Designing a minibinder against a packaged DNA stabilization protein

The surface this binder covers is a run of neighboring beta strands with their connecting loops. Greasy and aromatic side chains line much of it, and acidic residues sit among them. A good partner therefore has to offer nonpolar packing and well-placed positive charge together.

The target is a packaged DNA stabilization protein from Enterobacteriaceae, and the sequence shown may be only one domain of it.

Target sequence: QYRAESQPDGIIGIGTWRLFIVCFGSSTIEYFSLTGATTVGAALYVAQPSLMVQKGIAGSYCKTPFADSYAFISNPATGAPSVYIIGSGQVSPIASGSIEKILRSYTADELADGVMESLRFDAHELLIIHLPRHVLVYDASSSANGPQWC

The binder is a 94-residue helical minibinder.

Starting binder sequence: SRERLLRRRKEALKRIAASPEYSDEQLLILFALVLKFLGSDRPDEREQRDLRAVYAAIKSQPAKARRFFSRLAEMPDSATAEERFAVFREVFGQ

Computed backbone of the complex, before any changes:
């Protein structure tokens, strides 16, 4: 049984991906799917432990749909902050060393104030990260020199 | 979150546009921000053509681009994409 009607402590963002509800917490990211059919109407969604990620997000807006899944900034309270793309319970780091150095220059409170967004234009899929003193852009182009940070 | 995004976009425009010159990386950032002000989530072919023209104008005319960025950053939060595009046309003489 899980608390579908309230946000428990540690959940700071919610999203959807395919048929899952994705709960972005301070230390984990968890996926919930429909049970299909239930004889108990109170449990329409069940956690998928095999998809759980042992990384949280840095703030409520430090995530955005990207690359057919989500991109996020990891919570500095649980390890050095970086940028990841998540898919099917696995994370792929996308930050370069210079990007990680920039992220480390912020306090946890400053990173929590970050805002991520994404867009597609022409052949570009762009991830935009707004931080108090930087704006970072990741171009996940599949046709040029591969992914780059700007 | 929509209000926070708009505020961050305006802050980014002001910060980057204050540079005396734009690197290729800064131009991509500025263009991405402009797309968020002018574009739709799913632009059709006509809109994509218009947005490519905006990119070309920004890249080739930095003094006008700087004025355009300032105008965008100072517009009220209630401004529509069409109102913002009208400012582009005014600044670039189109």
């Amino acid at each position: 049984q899980y608390r579908a009607e309230s946000q428990p402590d540690g959940i700071i963002g919610i999203g959807t991906w395919r048929l899952f509800i994705v709960c972005f917490g301070s230390s984990t990211i968890e996926y919930f799917s429909l049970t299909g059919a239930t004889t108990v109407g109170a449990a329409l969604y069940v956690a998928q432990p095999s998809l759980m990620v042992q990384k949280g997000i840095a703030g409520s807006y430090c995530k955005t749909p990207f690359a057919d899944s989500y991109a996020f900034i990891s919570n500095p309270a649980t390890g050095a902050p970086s940028v990841y793309i998540i898919g099917s319970g696995q994370v792929s780091p996308i930050a370069s060393g210079s990007i990680e150095k920039i992220l480390r220059s912020y306090t946890a409170d400053e990173l929590a104030d970050g805002v991520m967004e994404s867009l597609r234009f022409d052949a570009h899929e762009l991830l935009i990260i707004h931080l108090p003193r930087h704006v970072l852009v990741y171009d996940a182009s599949s046709s040029a020199n591969g992914p780059q940070w700007c | 979150s929509r209000e926070r995004l708009l505020r961050r976009r305006k802050e980014a425009l002001k910060r980057i546009a204050a540079s005396p010159e734009y690197s290729d990386e800064q131009l991509l950032i500025l263009f991405a921000l402009v797309l968020k002000f002018l574009g739709s989530d799913r632009p059709d072919e006509r809109e994509q053509r218009d947005l490519r023209a905006v990119y070309a104008a920004i890249k080739s005319q930095p003094a006008k681009a700087r004025r355009f960025f300032s105008r965008l950053a100072e517009m009220p939060d209630s401004a529509t994409a069409e109102e913002r595009f009208a400012v582009f046309r005014e600044v670039f003489g189109q």

Structures and outcomes here are all computed, not measured: each change is judged by how a structure prediction model rates the interface with and without it.

In the starting model, the binder's helix 1 brings Arg4 and Arg8 to the target's Asp113, and Arg9 to Glu117. Helix 2 lays Leu28, Ile29, Ala32 and Leu35 over the nonpolar strands, while its Lys36 also pairs with Glu117. On helix 3, Leu51 and Arg52 meet Phe121, and Arg52 forms a salt bridge with Asp122.

The first design makes the change A32R, in the middle of helix 2. It is predicted to impair binding, so the starting binder remains the running best. Ala32 is a small residue resting against the target's Ile128. The model gives no trustworthy placement for Arg32, but a long, charged side chain is probably a poor match for a nonpolar neighbor.

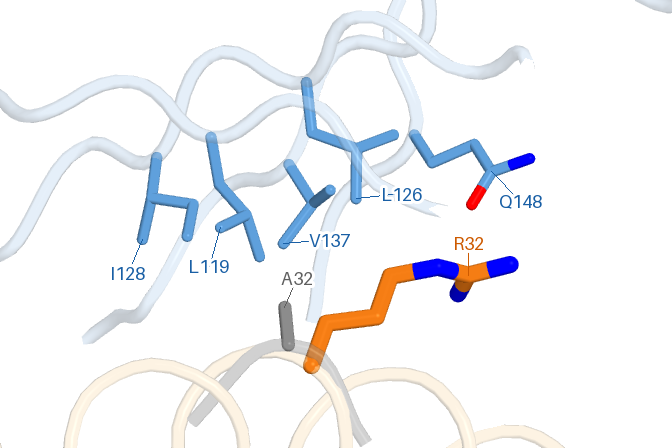
A32R on the binder, near the target's Leu119, Leu126, Ile128, Val137 and Gln148, with the old side chain in gray, the new one in orange and the target in blue. Throughout, dashed lines are the polar contacts of just the one model drawn; the text counts only contacts that most of the models share.

The next design, R9K/R52L, joins a change on helix 1 to one on helix 3. A large loss is predicted, and neither change is kept. Arg9 pairs with the target's Glu117, and Arg52 with Asp122 while also packing on Phe121. Lys9 keeps its positive charge but Leu52 cannot form a salt bridge, which may be part of the problem. The two effects can't be separated here.

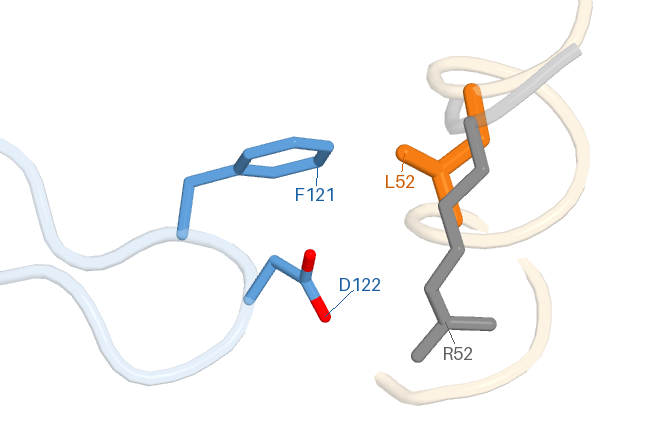
R52L on the binder, beside the target's Phe121 and Asp122.

R9Y changes position 9 alone. It is expected to hurt binding badly, and the running best stands. Tyrosine is uncharged, so the salt bridge to the target's Glu117 has to go, a likely reason for the drop. Where Tyr9 would settle is unclear.

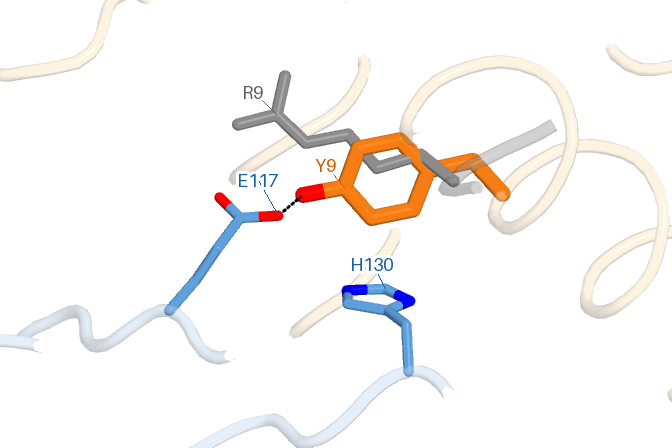
R9Y on the binder, near the target's Glu117 and His130.

With R9I, the same arginine becomes a purely nonpolar residue. This design falls far behind in the prediction and is set aside. Isoleucine has no charge or polar group to offer the target's Glu117, which probably leaves that acid without its partner.

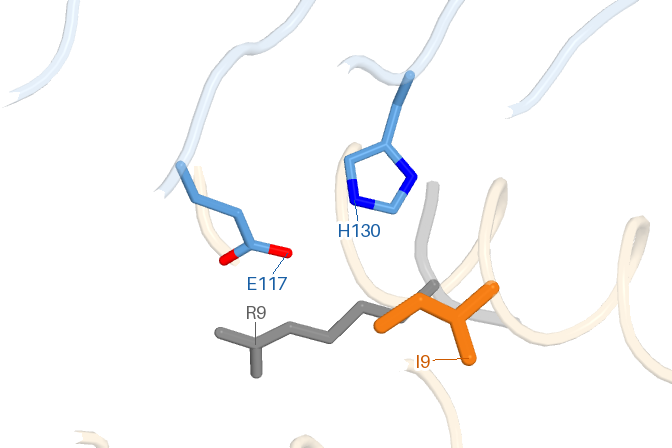
R9I on the binder, near the target's Glu117 and His130.

A12R, one turn further along helix 1, is predicted to destabilize the complex strongly, so Ala12 stays. That alanine touches the target's Val135. An arginine is much larger and charged, and probably suits neither the space nor the nonpolar contact, though the model offers no reliable view of it.

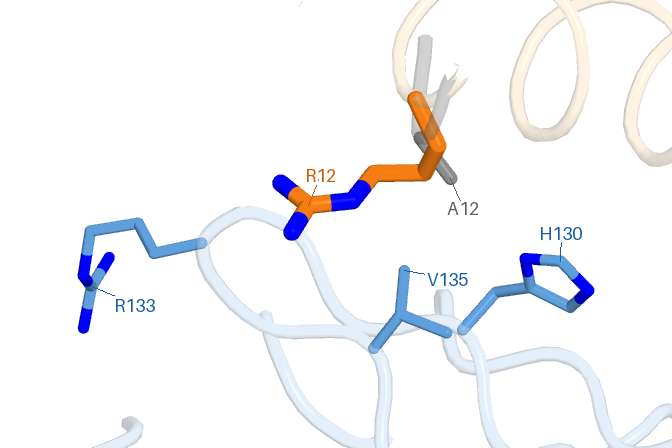
A12R on the binder, near the target's His130, Arg133 and Val135.

K36E reverses the charge at a busy position on helix 2. It comes out behind in the prediction, and Lys36 is retained. The lysine packs on the target's Glu117 and Leu119, forms a salt bridge with Glu117, and hydrogen-bonds to the backbone of Ser118. A glutamate there would put negative charge near negative charge, which likely costs binding.

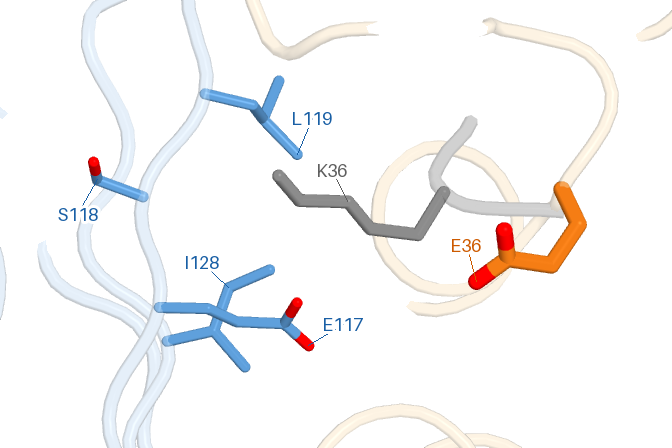
K36E, laid onto the earlier design's pose, with the target's Glu117, Ser118, Leu119 and Ile128.

A12V returns to helix 1 with a modest, nonpolar enlargement. A loss is predicted, and the running best is unchanged. Valine should be chemically at ease beside the target's Val135, so polarity is not the issue; the added bulk may be, but without a dependable pose that remains a guess.

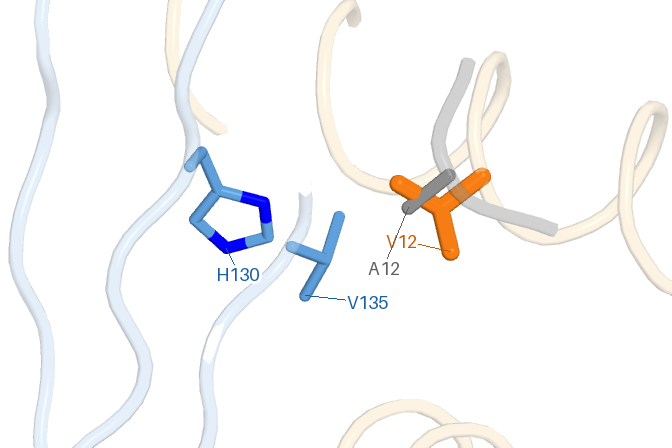
A12V on the binder, near the target's His130 and Val135.

Q48Y places an aromatic residue on helix 3, where Gln48 makes only slight contact with the target's Phe121. The prediction barely moves, and the change is not carried forward. Tyr48 packs on Phe121 and hydrogen-bonds to the backbone of Arg120, and Leu28 picks up His124. Against that, Ala32 loses Ile128 and Leu51 loses Phe121, so the gains and losses may offset one another.

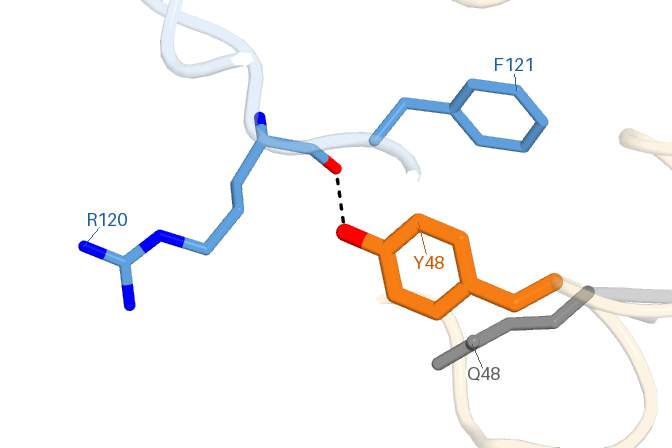
Q48Y, with the old binder laid onto the new pose, beside the target's Arg120 and Phe121.

L5F/K36V alters helix 1 and helix 2 together. This design is predicted to bind less well, and both original residues stay. Leu5 packs on the target's Val115 and Glu117, while Lys36 pairs with Glu117. Valine cannot replace that charge, a plausible source of the loss, but the part played by Phe5 is not isolated.

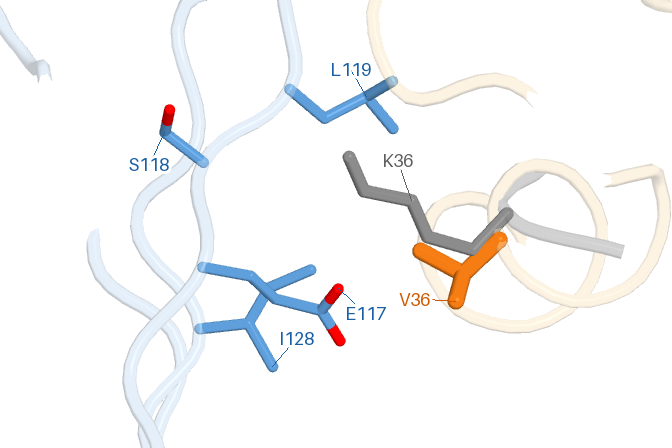
K36V on the binder, near the target's Glu117, Ser118, Leu119 and Ile128.

L5M tries a different nonpolar side chain at position 5. It is expected neither to help nor to hurt noticeably, so Leu5 remains. Met5 packs on the same target residues, Val115 and Glu117, which fits the flat result. New contacts from the binder's Asp41 and Arg42 to the target's Arg120 bring no clear benefit.

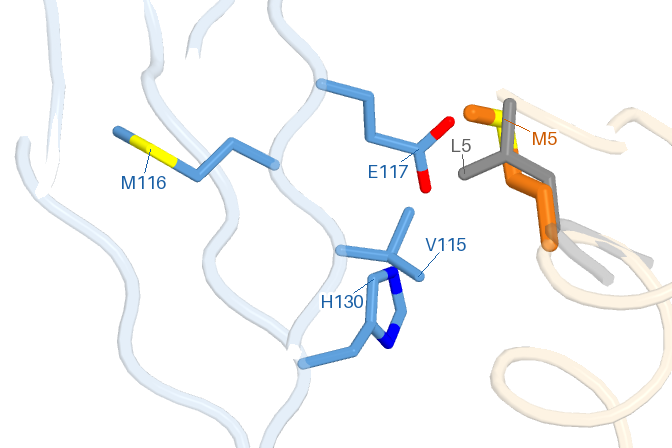
L5M on the binder, near the target's Val115, Met116, Glu117 and His130.

R4N/R9Y removes two positive charges from helix 1. The predicted loss is large, and neither change is adopted. Arg4 pairs with the target's Asp113 and packs on Tyr61 and Val115; Arg9 pairs with Glu117. Both substitutes are uncharged, so both salt bridges are probably lost. R9Y is already very damaging alone, which leaves the share due to R4N unknown.

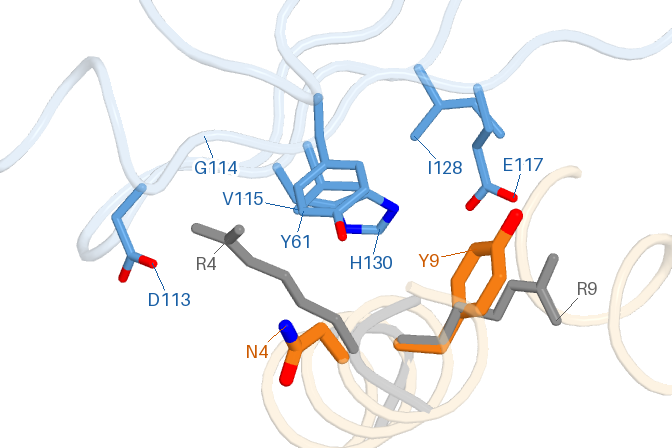
R4N and R9Y, laid onto the earlier design's pose, near the target's Tyr61, Asp113, Val115 and Glu117.

Q48N shortens the helix 3 side chain while keeping it polar. It is predicted to improve binding and becomes the running best. Asn48 now packs on the target's Phe121, which Gln48 only grazed. A compact polar residue may simply suit this spot, though so small a shift in contacts does not fully explain the gain.

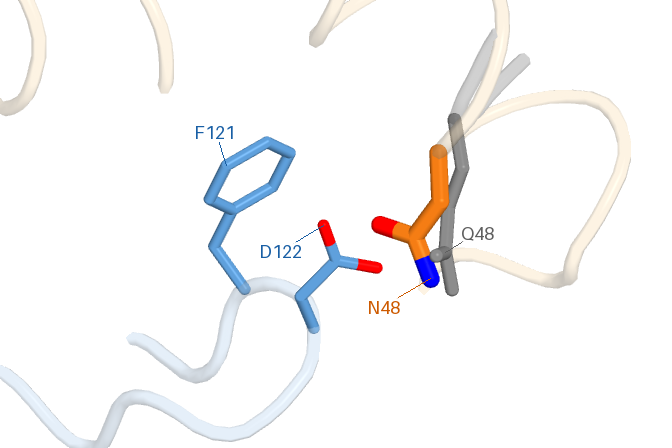
Q48N on the binder, beside the target's Phe121 and Asp122.

A32V, added to Q48N, gives position 32 a somewhat larger nonpolar side chain. A large gain is predicted, and this design takes over as the running best. Where Ala32 touches only the target's Ile128, Val32 reaches both Ile128 and Val137. Ile29 gives up its own contact with Val137, but the fuller nonpolar packing probably outweighs that.

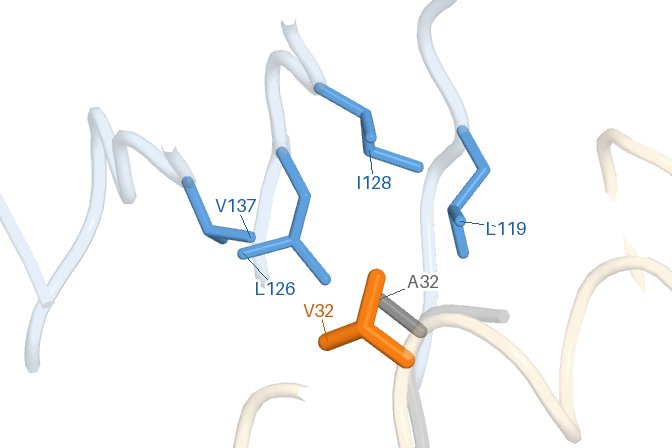
A32V on the binder, near the target's Leu119, Leu126, Ile128 and Val137.

L51Y swaps a nonpolar residue on helix 3 for an aromatic one. The prediction calls it level with the running best, and Leu51 is kept. Both side chains pack on the target's Phe121, which probably explains why so little changes. Arg52 also gains contact with Phe121, without visible advantage.

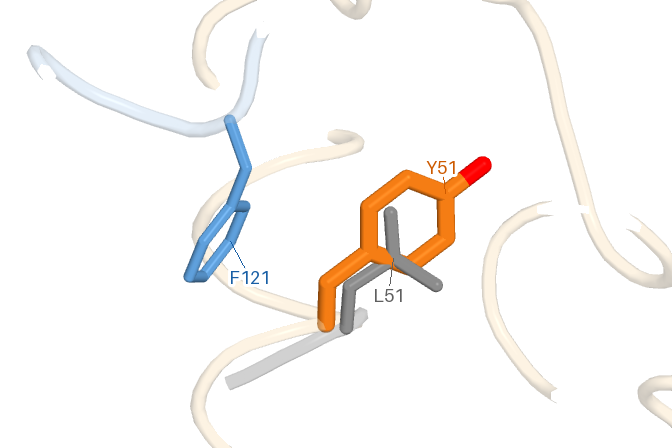
L51Y on the binder, beside the target's Phe121.

L28F/L35A enlarges one helix 2 residue and trims another. Together they come out ahead in the prediction, and both join Q48N and A32V in the running best. Phe28 packs on the target's Leu126 as well as Cys150, where Leu28 had only Cys150. Ala35 loses Phe121 and nearly all of its contact with Leu119. The broader aromatic surface may compensate, but the pair was never split. Nearby contacts also shift, with Arg42 now packing on Arg120.

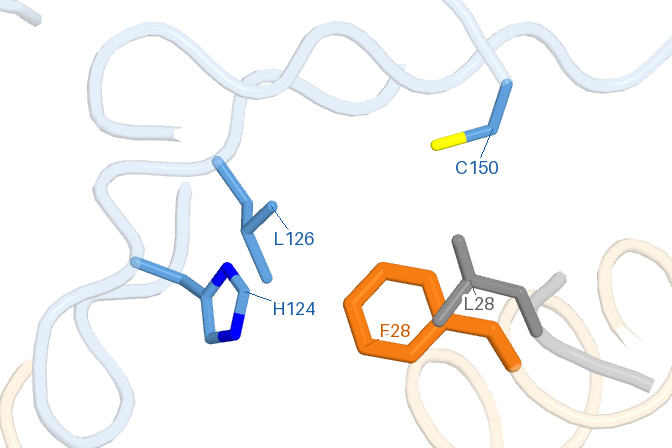
L28F on the binder, near the target's His124, Leu126 and Cys150.

The best design overall therefore carries L28F, A32V, L35A and Q48N, and is predicted to bind far better than the starting binder.

Final binder sequence: SRERLLRRRKEALKRIAASPEYSDEQLFILFVLVAKFLGSDRPDERENRDLRAVYAAIKSQPAKARRFFSRLAEMPDSATAEERFAVFREVFGQ

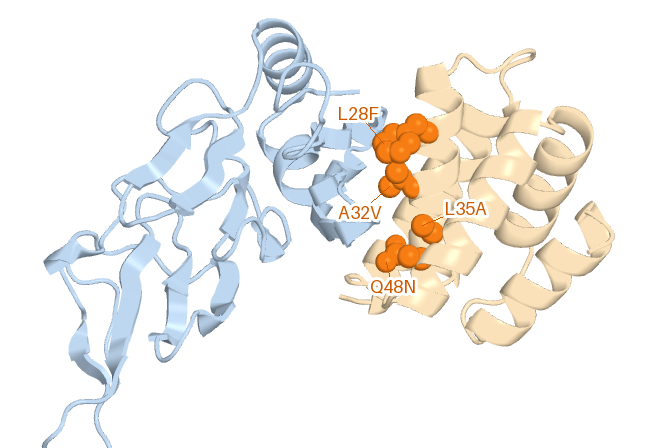
The whole final complex, with the target in pale blue, the binder in pale orange and the side chains that differ from the start as orange spheres.

What does this target want from a binder? Above all, the predictions favor positive charge facing its acids. In the final model, Arg4 and Arg8 pair with Asp113, Arg9 and Lys36 with Glu117, Arg42 with Glu125, and Arg52 with Asp122. Position 9 has the clearest support, since tyrosine and isoleucine each fail badly there alone. Lys36 should not become acidic, and valine there looks unpromising, though it was tried only alongside L5F. Arg4 and Arg52 were changed only in combinations, and Arg8 and Arg42 not at all, so their importance is inferred from contacts.

Between those charges, the predictions favor nonpolar side chains of the right size. Valine suits position 32 and arginine does not. Position 12 is best left as alanine, since both larger residues lose. Leucine and methionine serve about equally at position 5, as do leucine and tyrosine at position 51. Phenylalanine at 28 with alanine at 35 works as a pair, with the credit undivided. At position 48, asparagine is favored over glutamine or tyrosine; in the final model it packs on Phe121 and hydrogen-bonds to the backbone of Asp122.